Scientist: The target is bacterial large ribosomal subunit protein bL17: MRHKNGYRKLGRTSSHRAALLKNLTIAIVKNGKIETTLEKAKELRSYVEKLITRARKGDFNAHKFVFAALQDKEATNMLVNEVAPKFATKNGGYTRIIKTRTRRGDAAEMAYIELINE

The starting nanobody, numbered sequentially along its chain, is: QLQLVETGGGLVKPGGSLRLSCVVSGFSVSGYVMAWVRQAPGKELEWVSSIAVFNGSTRYEDSVKGRFTISTDNAKNTLYLQMSSLKPEDTAVYYCARGRFYPGDRENGHWGQGTQVTVSS

Folding the sequences together gives this model.
Amino acid sequence: MRHKNGYRKLGRTSSHRAALLKNLTIAIVKNGKIETTLEKAKELRSYVEKLITRARKGDFNAHKFVFAALQDKEATNMLVNEVAPKFATKNGGYTRIIKTRTRRGDAAEMAYIELINE
Amino acid sequence: QLQLVETGGGLVKPGGSLRLSCVVSGFSVSGYVMAWVRQAPGKELEWVSSIAVFNGSTRYEDSVKGRFTISTDNAKNTLYLQMSSLKPEDTAVYYCARGRFYPGDRENGHWGQGTQVTVSS
């Protein structure tokens, strides 16, 4: 099949990337912030803000969508019932990235990504 | 037509209690996340509490935990906020809302008109 090799490579990459983004998002939802590389923080911002935007619809289908992404009951309830409603008066900008340091060894730029509580 | 009507506000002394009600028509609360939000004079809207009615999960803003209780009566299609140990800082207009909390959602029937709670000596 013309698509199988390409689809499998993309699917595997997407699956590994989805699992990483899932776990980091769960950590942000539960702890409010995490430290990671600046590159990962930028990617994670897009992913988290997409979930928050969908969760703001506040119906059962939005809850199902978030659960399918996170596969964590507690994190899903926190995102849908607490995080999304807190952003009721804001248009975009649910997260903030703050550069912190350059990591020794590989010189990677590090950053916090955090939910904006205000 | 969608309608959310808040009642139960009033003037109460610090340490007192009130129970807010939100009677909903035009949709079933059981399919939604329902919320209470409030706005103090000169302040931004503040989320107070939410309930995912379809699974019973509740969440509270830190400053009201242990003092406020959100609940529903699905047979009456009504959302409640039981408030106790009230403080002057709780003075605000309290709104009942369905899910979406964007500016302008009030005109689309996702918000009530609000009920005033005043906590004062």

Colleague: All structures and binding outcomes here are computed predictions, not measurements.

Scientist: With the starting nanobody as the reference, is Arg59Tyr/Phe101Gly favourable or unfavourable for binding?

Colleague: Strongly unfavourable, as predicted. In the reference, Arg59 in the binder's CDR2 loop forms a salt bridge with target Glu82, while Phe101 in CDR3 rests against target Pro85 and Ala88. The replacements remove both a charge and a ring, so their effects can't be separated here.

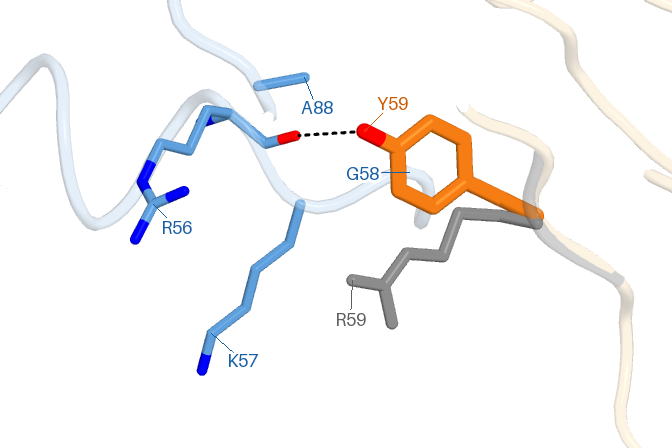
Arg59Tyr near target Arg56, Lys57 and Ala88, with the old binder overlaid on the new pose, the old side chain gray, the new orange and target residues blue. These views use one predicted model apiece and draw its polar contacts as dashes; the description keeps to bonds found in a majority of the models.

Scientist: Briefly, what does Gly31Lys do to binding?

Colleague: It is predicted to impair it. Gly31, in CDR1, makes a backbone-to-backbone hydrogen bond with target Phe60. Lysine could in principle make that bond too, and the mutant's placement is too uncertain to explain the loss.

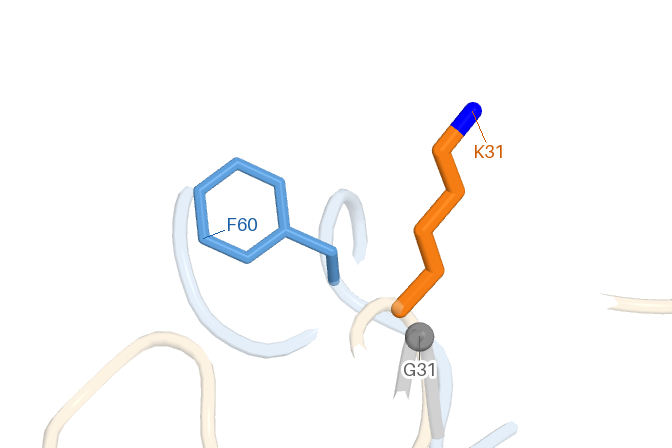
Gly31Lys beside target Phe60.

Scientist: Would you class Arg59Tyr alone as affinity-enhancing, affinity-reducing or neutral?

Colleague: Sharply affinity-reducing, by prediction. Binder Arg59 lies against target Asn81 and Glu82 and pairs with the glutamate's charge. Tyrosine offers bulk but cannot form that salt bridge, which probably explains why this replacement is damaging by itself.

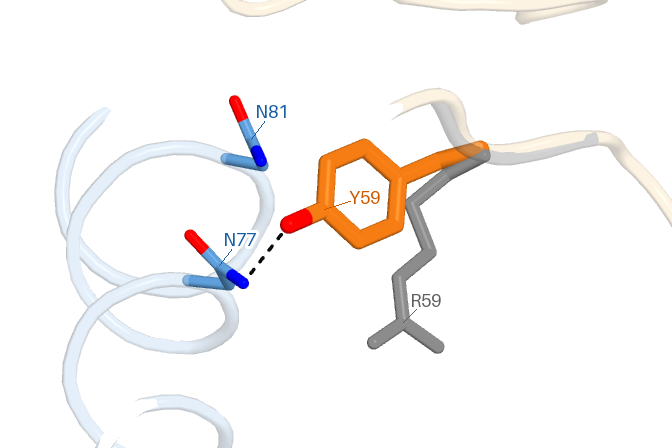
Arg59Tyr near target Asn77 and Asn81, overlaid in the new pose.

Scientist: Imagine a mutant differing from the reference only by Tyr32Asp/Phe101Trp. How would its affinity compare?

Colleague: Its expected affinity is much lower. Tyr32, in CDR1, leans on target Asp59, so an aspartate there might bring two negative charges together. Tryptophan also enlarges the binder ring that meets target Pro85 and Ala88. Either could be responsible.

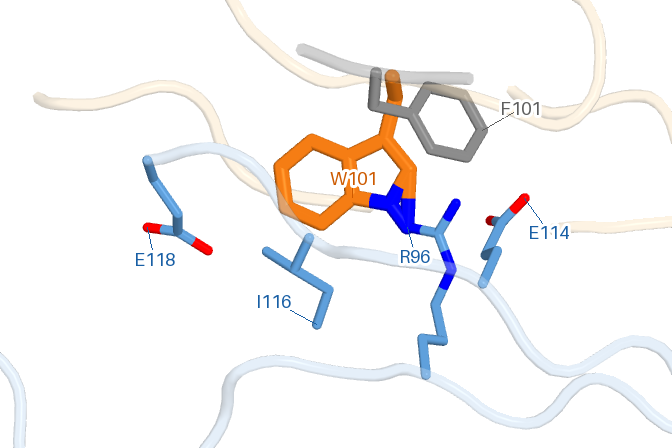
Phe101Trp near target Arg96, Glu114 and Ile116, overlaid in the new pose.

Scientist: Does Ser50Trp/Phe101Met make this a weaker binder?

Colleague: Yes, far weaker in the prediction. The small Ser50, in CDR2, sits against target Asn81 and hydrogen-bonds to its backbone. Tryptophan may not fit there, although the binder also gives up its aromatic ring at 101.

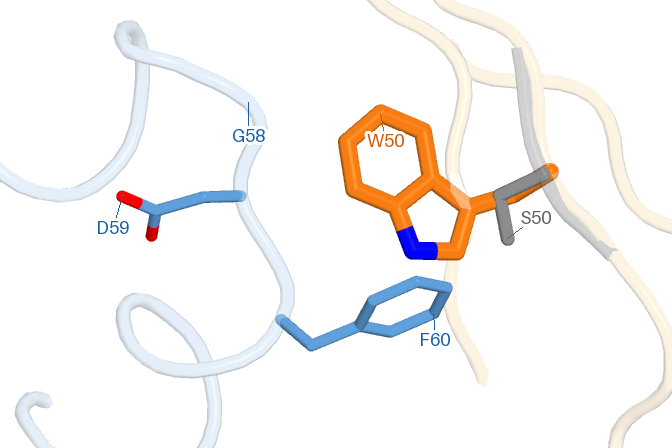
Ser50Trp near target Gly58, Asp59 and Phe60, overlaid in the new pose.

Scientist: A quick check on Phe54Gly/Asn55Gly: gain, loss or wash?

Colleague: A large predicted loss. In CDR2, Phe54 nestles against target Phe60 and His63, and its neighbour Asn55 hydrogen-bonds to target Asn77. Two glycines strip away both side chains and may also loosen the loop.

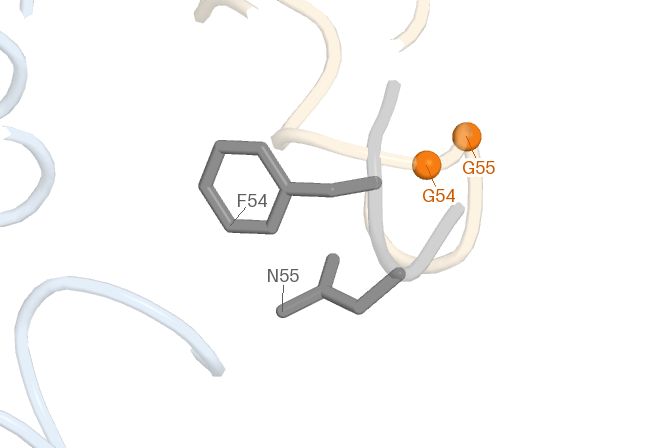
Phe54Gly/Asn55Gly overlaid in the new pose, with no target residue close enough to draw.

Scientist: Is Ser50Leu/Tyr102Phe favourable or unfavourable?

Colleague: Very unfavourable for modelled binding. Each replacement removes a binder hydroxyl: one from Ser50, which bonds to target Asn81, and one from Tyr102, a CDR3 residue lying against target Arg56. Leucine adds bulk as well, but neither change is tested alone.

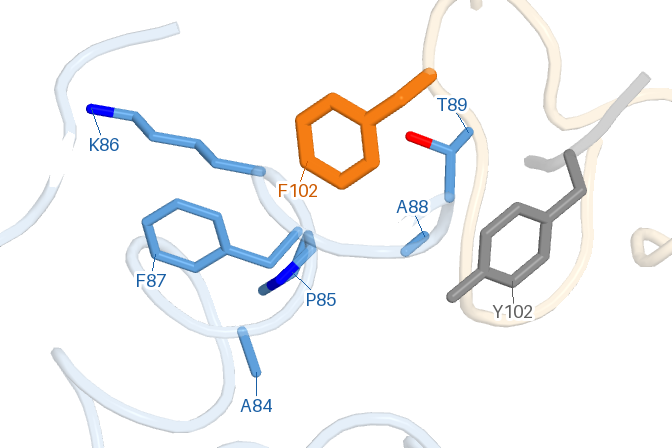
Tyr102Phe near target Ala84 through Thr89, overlaid in the new pose.

Scientist: In brief, how does Arg100Gly/Phe101Gly affect binding?

Colleague: It improves predicted binding, and this mutant becomes the reference. Before, binder Arg100 touches target Lys57, and binder Phe101 meets target Pro85 and Ala88. Neither glycine keeps a steady contact. However, binder Tyr102 now reaches target Pro85 and binder Asn55 bonds to target His63, while framework Leu45 loses target Thr89. Perhaps a slimmer, less positive CDR3 settles more easily beside the target's basic Arg56 and Lys57, though the credit belongs to the pair.

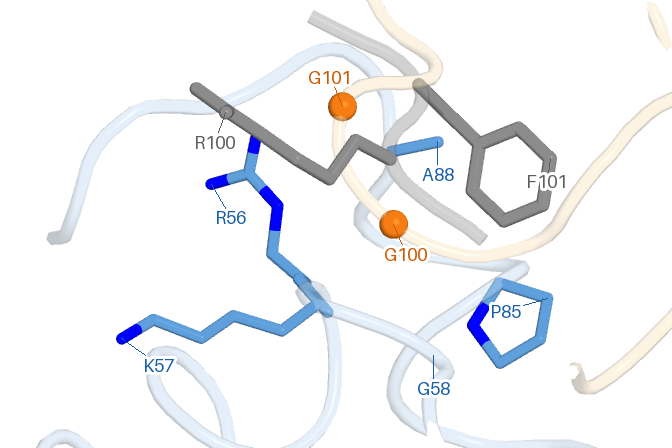
Arg100Gly/Phe101Gly with target Arg56, Lys57, Pro85 and Ala88.

Scientist: How would you classify Ala52Tyr/Phe54Val: enhancing, reducing or neutral?

Colleague: It greatly reduces computed affinity. Ala52, in CDR2, only grazes target Asn81, but that needn't mean there is room for tyrosine. Valine, meanwhile, probably cannot span target Asp59, Phe60 and His63 as binder Phe54 does.

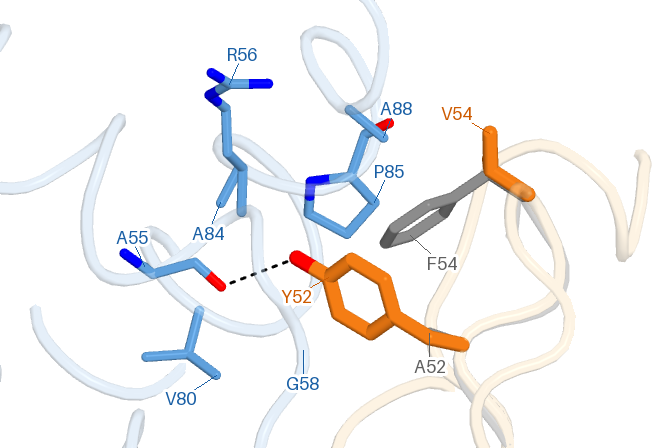
Ala52Tyr/Phe54Val near target Arg56, Val80 and Pro85, overlaid in the new pose.

Scientist: Suppose the only difference from the reference is Tyr32Ile. How does affinity compare?

Colleague: It is predicted to be far lower. Binder Tyr32 still rests on target Asp59 in the reference. Isoleucine introduces no charge, so repulsion can't be the reason here. Losing the broad aromatic ring would fit both this result and the earlier aspartate mutant.

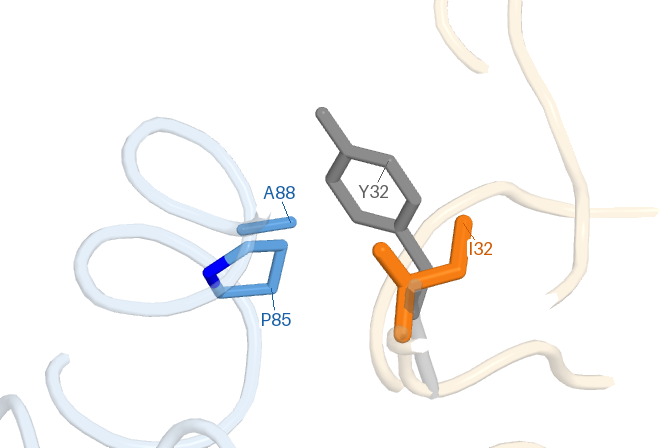
Tyr32Ile near target Pro85 and Ala88, overlaid in the new pose.

Scientist: I wonder whether Gly100Gln weakens the binder.

Colleague: Yes, modelled binding is much weaker. Binder Gly100 has no persistent target contact, and the mutant has no reliable docking arrangement, so contacts don't explain this. The loop may need glycine's small size or its unusual backbone freedom.

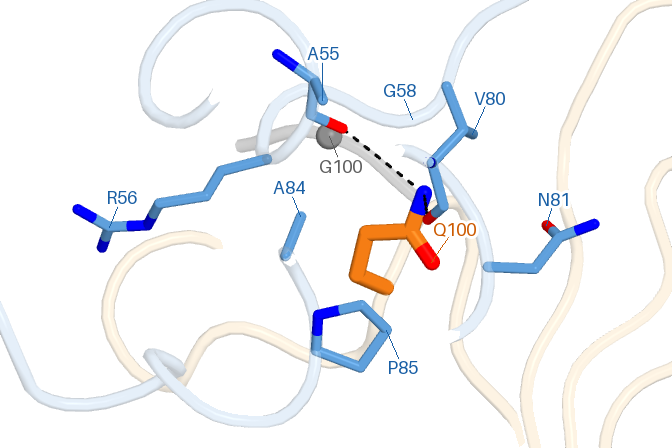
Gly100Gln near target Arg56, Val80 and Asn81, overlaid in the new pose.

Scientist: Ile51His/Ser57His: gain, loss or wash?

Colleague: A heavy loss in predicted affinity. Both sit in CDR2. Ser57 hydrogen-bonds to target Asn77 and, through its backbone, to target Asn81, and histidine may crowd that arrangement. Binder Ile51 has no steady partner on the target, but could be supporting the loop from within.

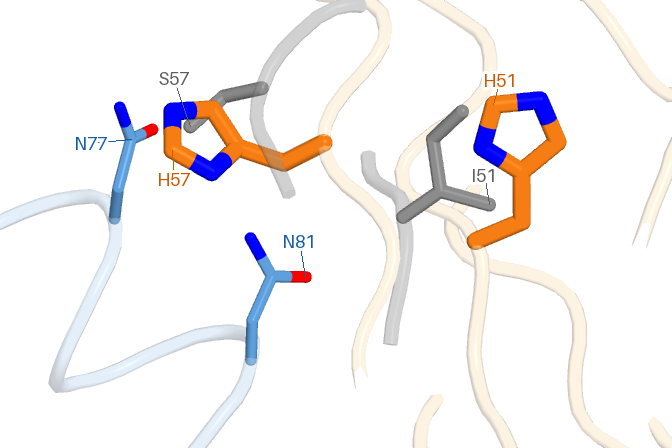
Ile51His/Ser57His with target Asn77 and Asn81.

Scientist: Would you call Asn55Pro/Gly100Tyr favourable or unfavourable?

Colleague: Highly unfavourable, as computed. Proline removes the binder amide side chain at 55, a position that hydrogen-bonds to target His63, and constrains the CDR2 backbone. Tyrosine puts a large ring where even glutamine fares badly. Both could contribute.

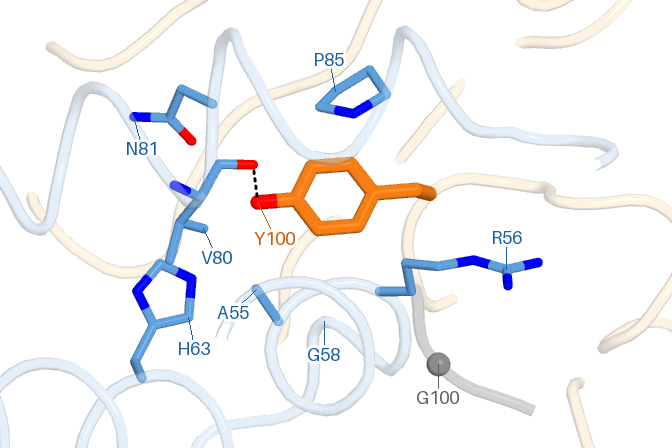
Gly100Tyr near target Arg56, His63 and Asn81, overlaid in the new pose.

Scientist: Briefly, Ser50Leu/Gly100Gln and binding?

Colleague: Predicted binding is severely impaired. Leucine takes away the small polar side chain facing target Asn81. But Gly100Gln is already very damaging alone, so this says little about leucine's own cost.

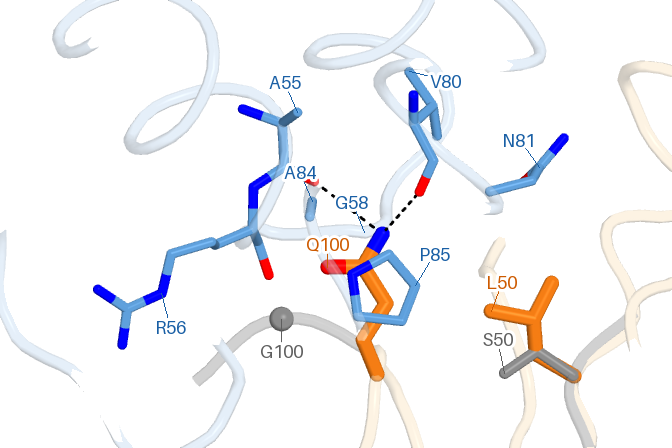
Ser50Leu/Gly100Gln near target Arg56, Asn81 and Pro85, overlaid in the new pose.

Scientist: Is Val33Lys/Gly100Asp affinity-enhancing, affinity-reducing or neutral?

Colleague: Strongly affinity-reducing in the prediction. Val33, in CDR1, fits against target Gly58, and their backbones share a hydrogen bond. A long, charged lysine may suit such a close approach poorly, though the binder again loses Gly100 at the same time.

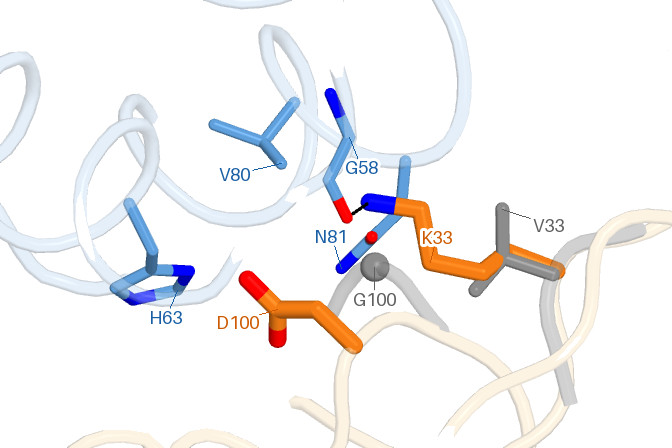
Val33Lys/Gly100Asp near target Gly58, His63, Val80 and Asn81, overlaid in the new pose.

Scientist: Picture the reference with just Gly31Thr/Ser50Met. Where would its affinity stand?

Colleague: Far lower, as modelled. Threonine could restrict the binder backbone where it bonds to target Phe60, while methionine brings bulk and no hydroxyl to the site beside target Asn81. Every larger residue tried at binder position 50 fares badly, but always alongside another replacement.

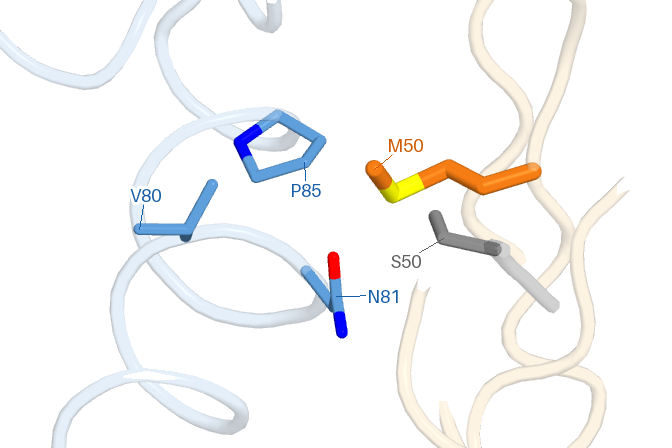
Ser50Met with target Val80, Asn81 and Pro85.

Scientist: Can you tell me whether Tyr102Met makes binding weaker?

Colleague: It is predicted to be stronger, in fact, and this mutant becomes the reference. The tyrosine lies against target Pro85, whereas methionine meets target Ala88. Framework Val37 also gains a contact with target Thr89. A flexible, nonpolar chain may let the binder settle better along this helix.

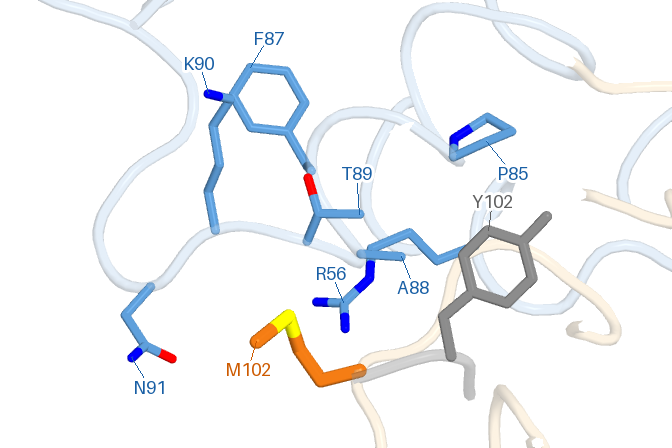
Tyr102Met with target Arg56, Pro85, Ala88 and Thr89.

Scientist: A quick check on Gly31Lys/Asn55Ser: gain, loss or wash?

Colleague: A predicted gain, so both replacements are kept. Before and after, binder position 31 only brushes target Gly58, Asp59 and Phe60, and binder position 55 only brushes target His63 and Asn77. Elsewhere, binder Ser50 and Ser57 each gain a hydrogen bond to target Asn81, while binder Arg59 loses contact with target Met78, so the benefit may be indirect. Gly31Lys alone is unfavourable in the starting nanobody, and the difference could come from Asn55Ser or from the altered CDR3.

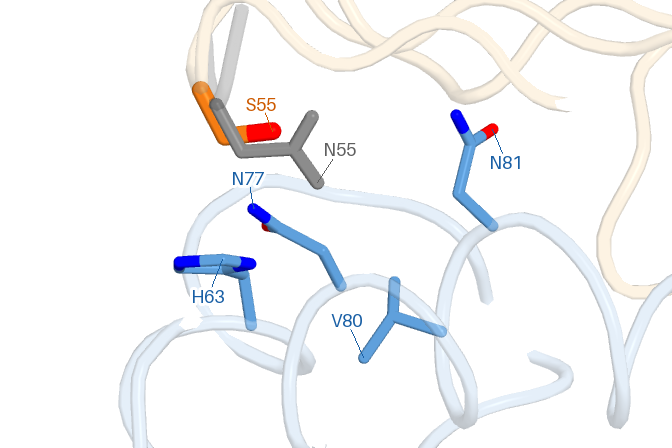
Asn55Ser with target His63, Asn77, Val80 and Asn81.

Scientist: Which design comes out best overall?

Colleague: The one carrying Gly31Lys/Asn55Ser/Arg100Gly/Phe101Gly/Tyr102Met. Its predicted binding is far better than the starting nanobody's, with moderate confidence in the modelled interface.

Its sequence is: QLQLVETGGGLVKPGGSLRLSCVVSGFSVSKYVMAWVRQAPGKELEWVSSIAVFSGSTRYEDSVKGRFTISTDNAKNTLYLQMSSLKPEDTAVYYCARGGGMPGDRENGHWGQGTQVTVSS

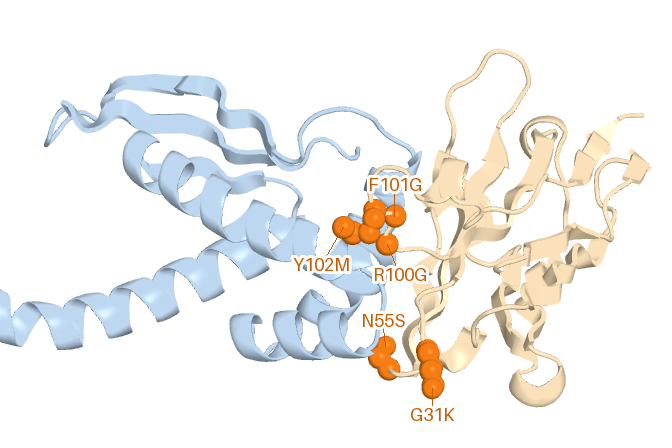
The whole final complex, with the target pale blue, the binder pale orange and side chains that differ from the start as orange spheres.

Scientist: So what does this target want from a binder?

Colleague: The predictions favour small residues around target Asn81: binder Ser50 and Ser57 hydrogen-bond to it, and binder Ala52 fits against it. Next to these, they favour a positive charge at binder position 59, paired with target Glu82.

They also favour aromatic rings at binder positions 32 and 54, covering target Asp59, Phe60 and His63 between them, with the compact binder Val33 against target Gly58 and Val80. The framework contributes too: Trp47 lies across target Glu82, Pro85 and Lys86, while framework Val37 and Leu45 meet target Thr89, although no replacement tests those three binder positions.

In CDR3, the preference is for glycines at 100 and 101 followed by a flexible methionine. In the final model, both glycines hydrogen-bond through their backbones to target Arg56, and binder Met102 now rests on target Arg56 and Lys57.

The clearest things to avoid, each predicted to be very costly alone, are trading binder Arg59 for tyrosine, Tyr32 for isoleucine and Gly100 for glutamine. Bulk at binder positions 50, 52 or 57, a charge at 33 and loss of the ring at 54 also look unfavourable, though that evidence comes only from paired replacements.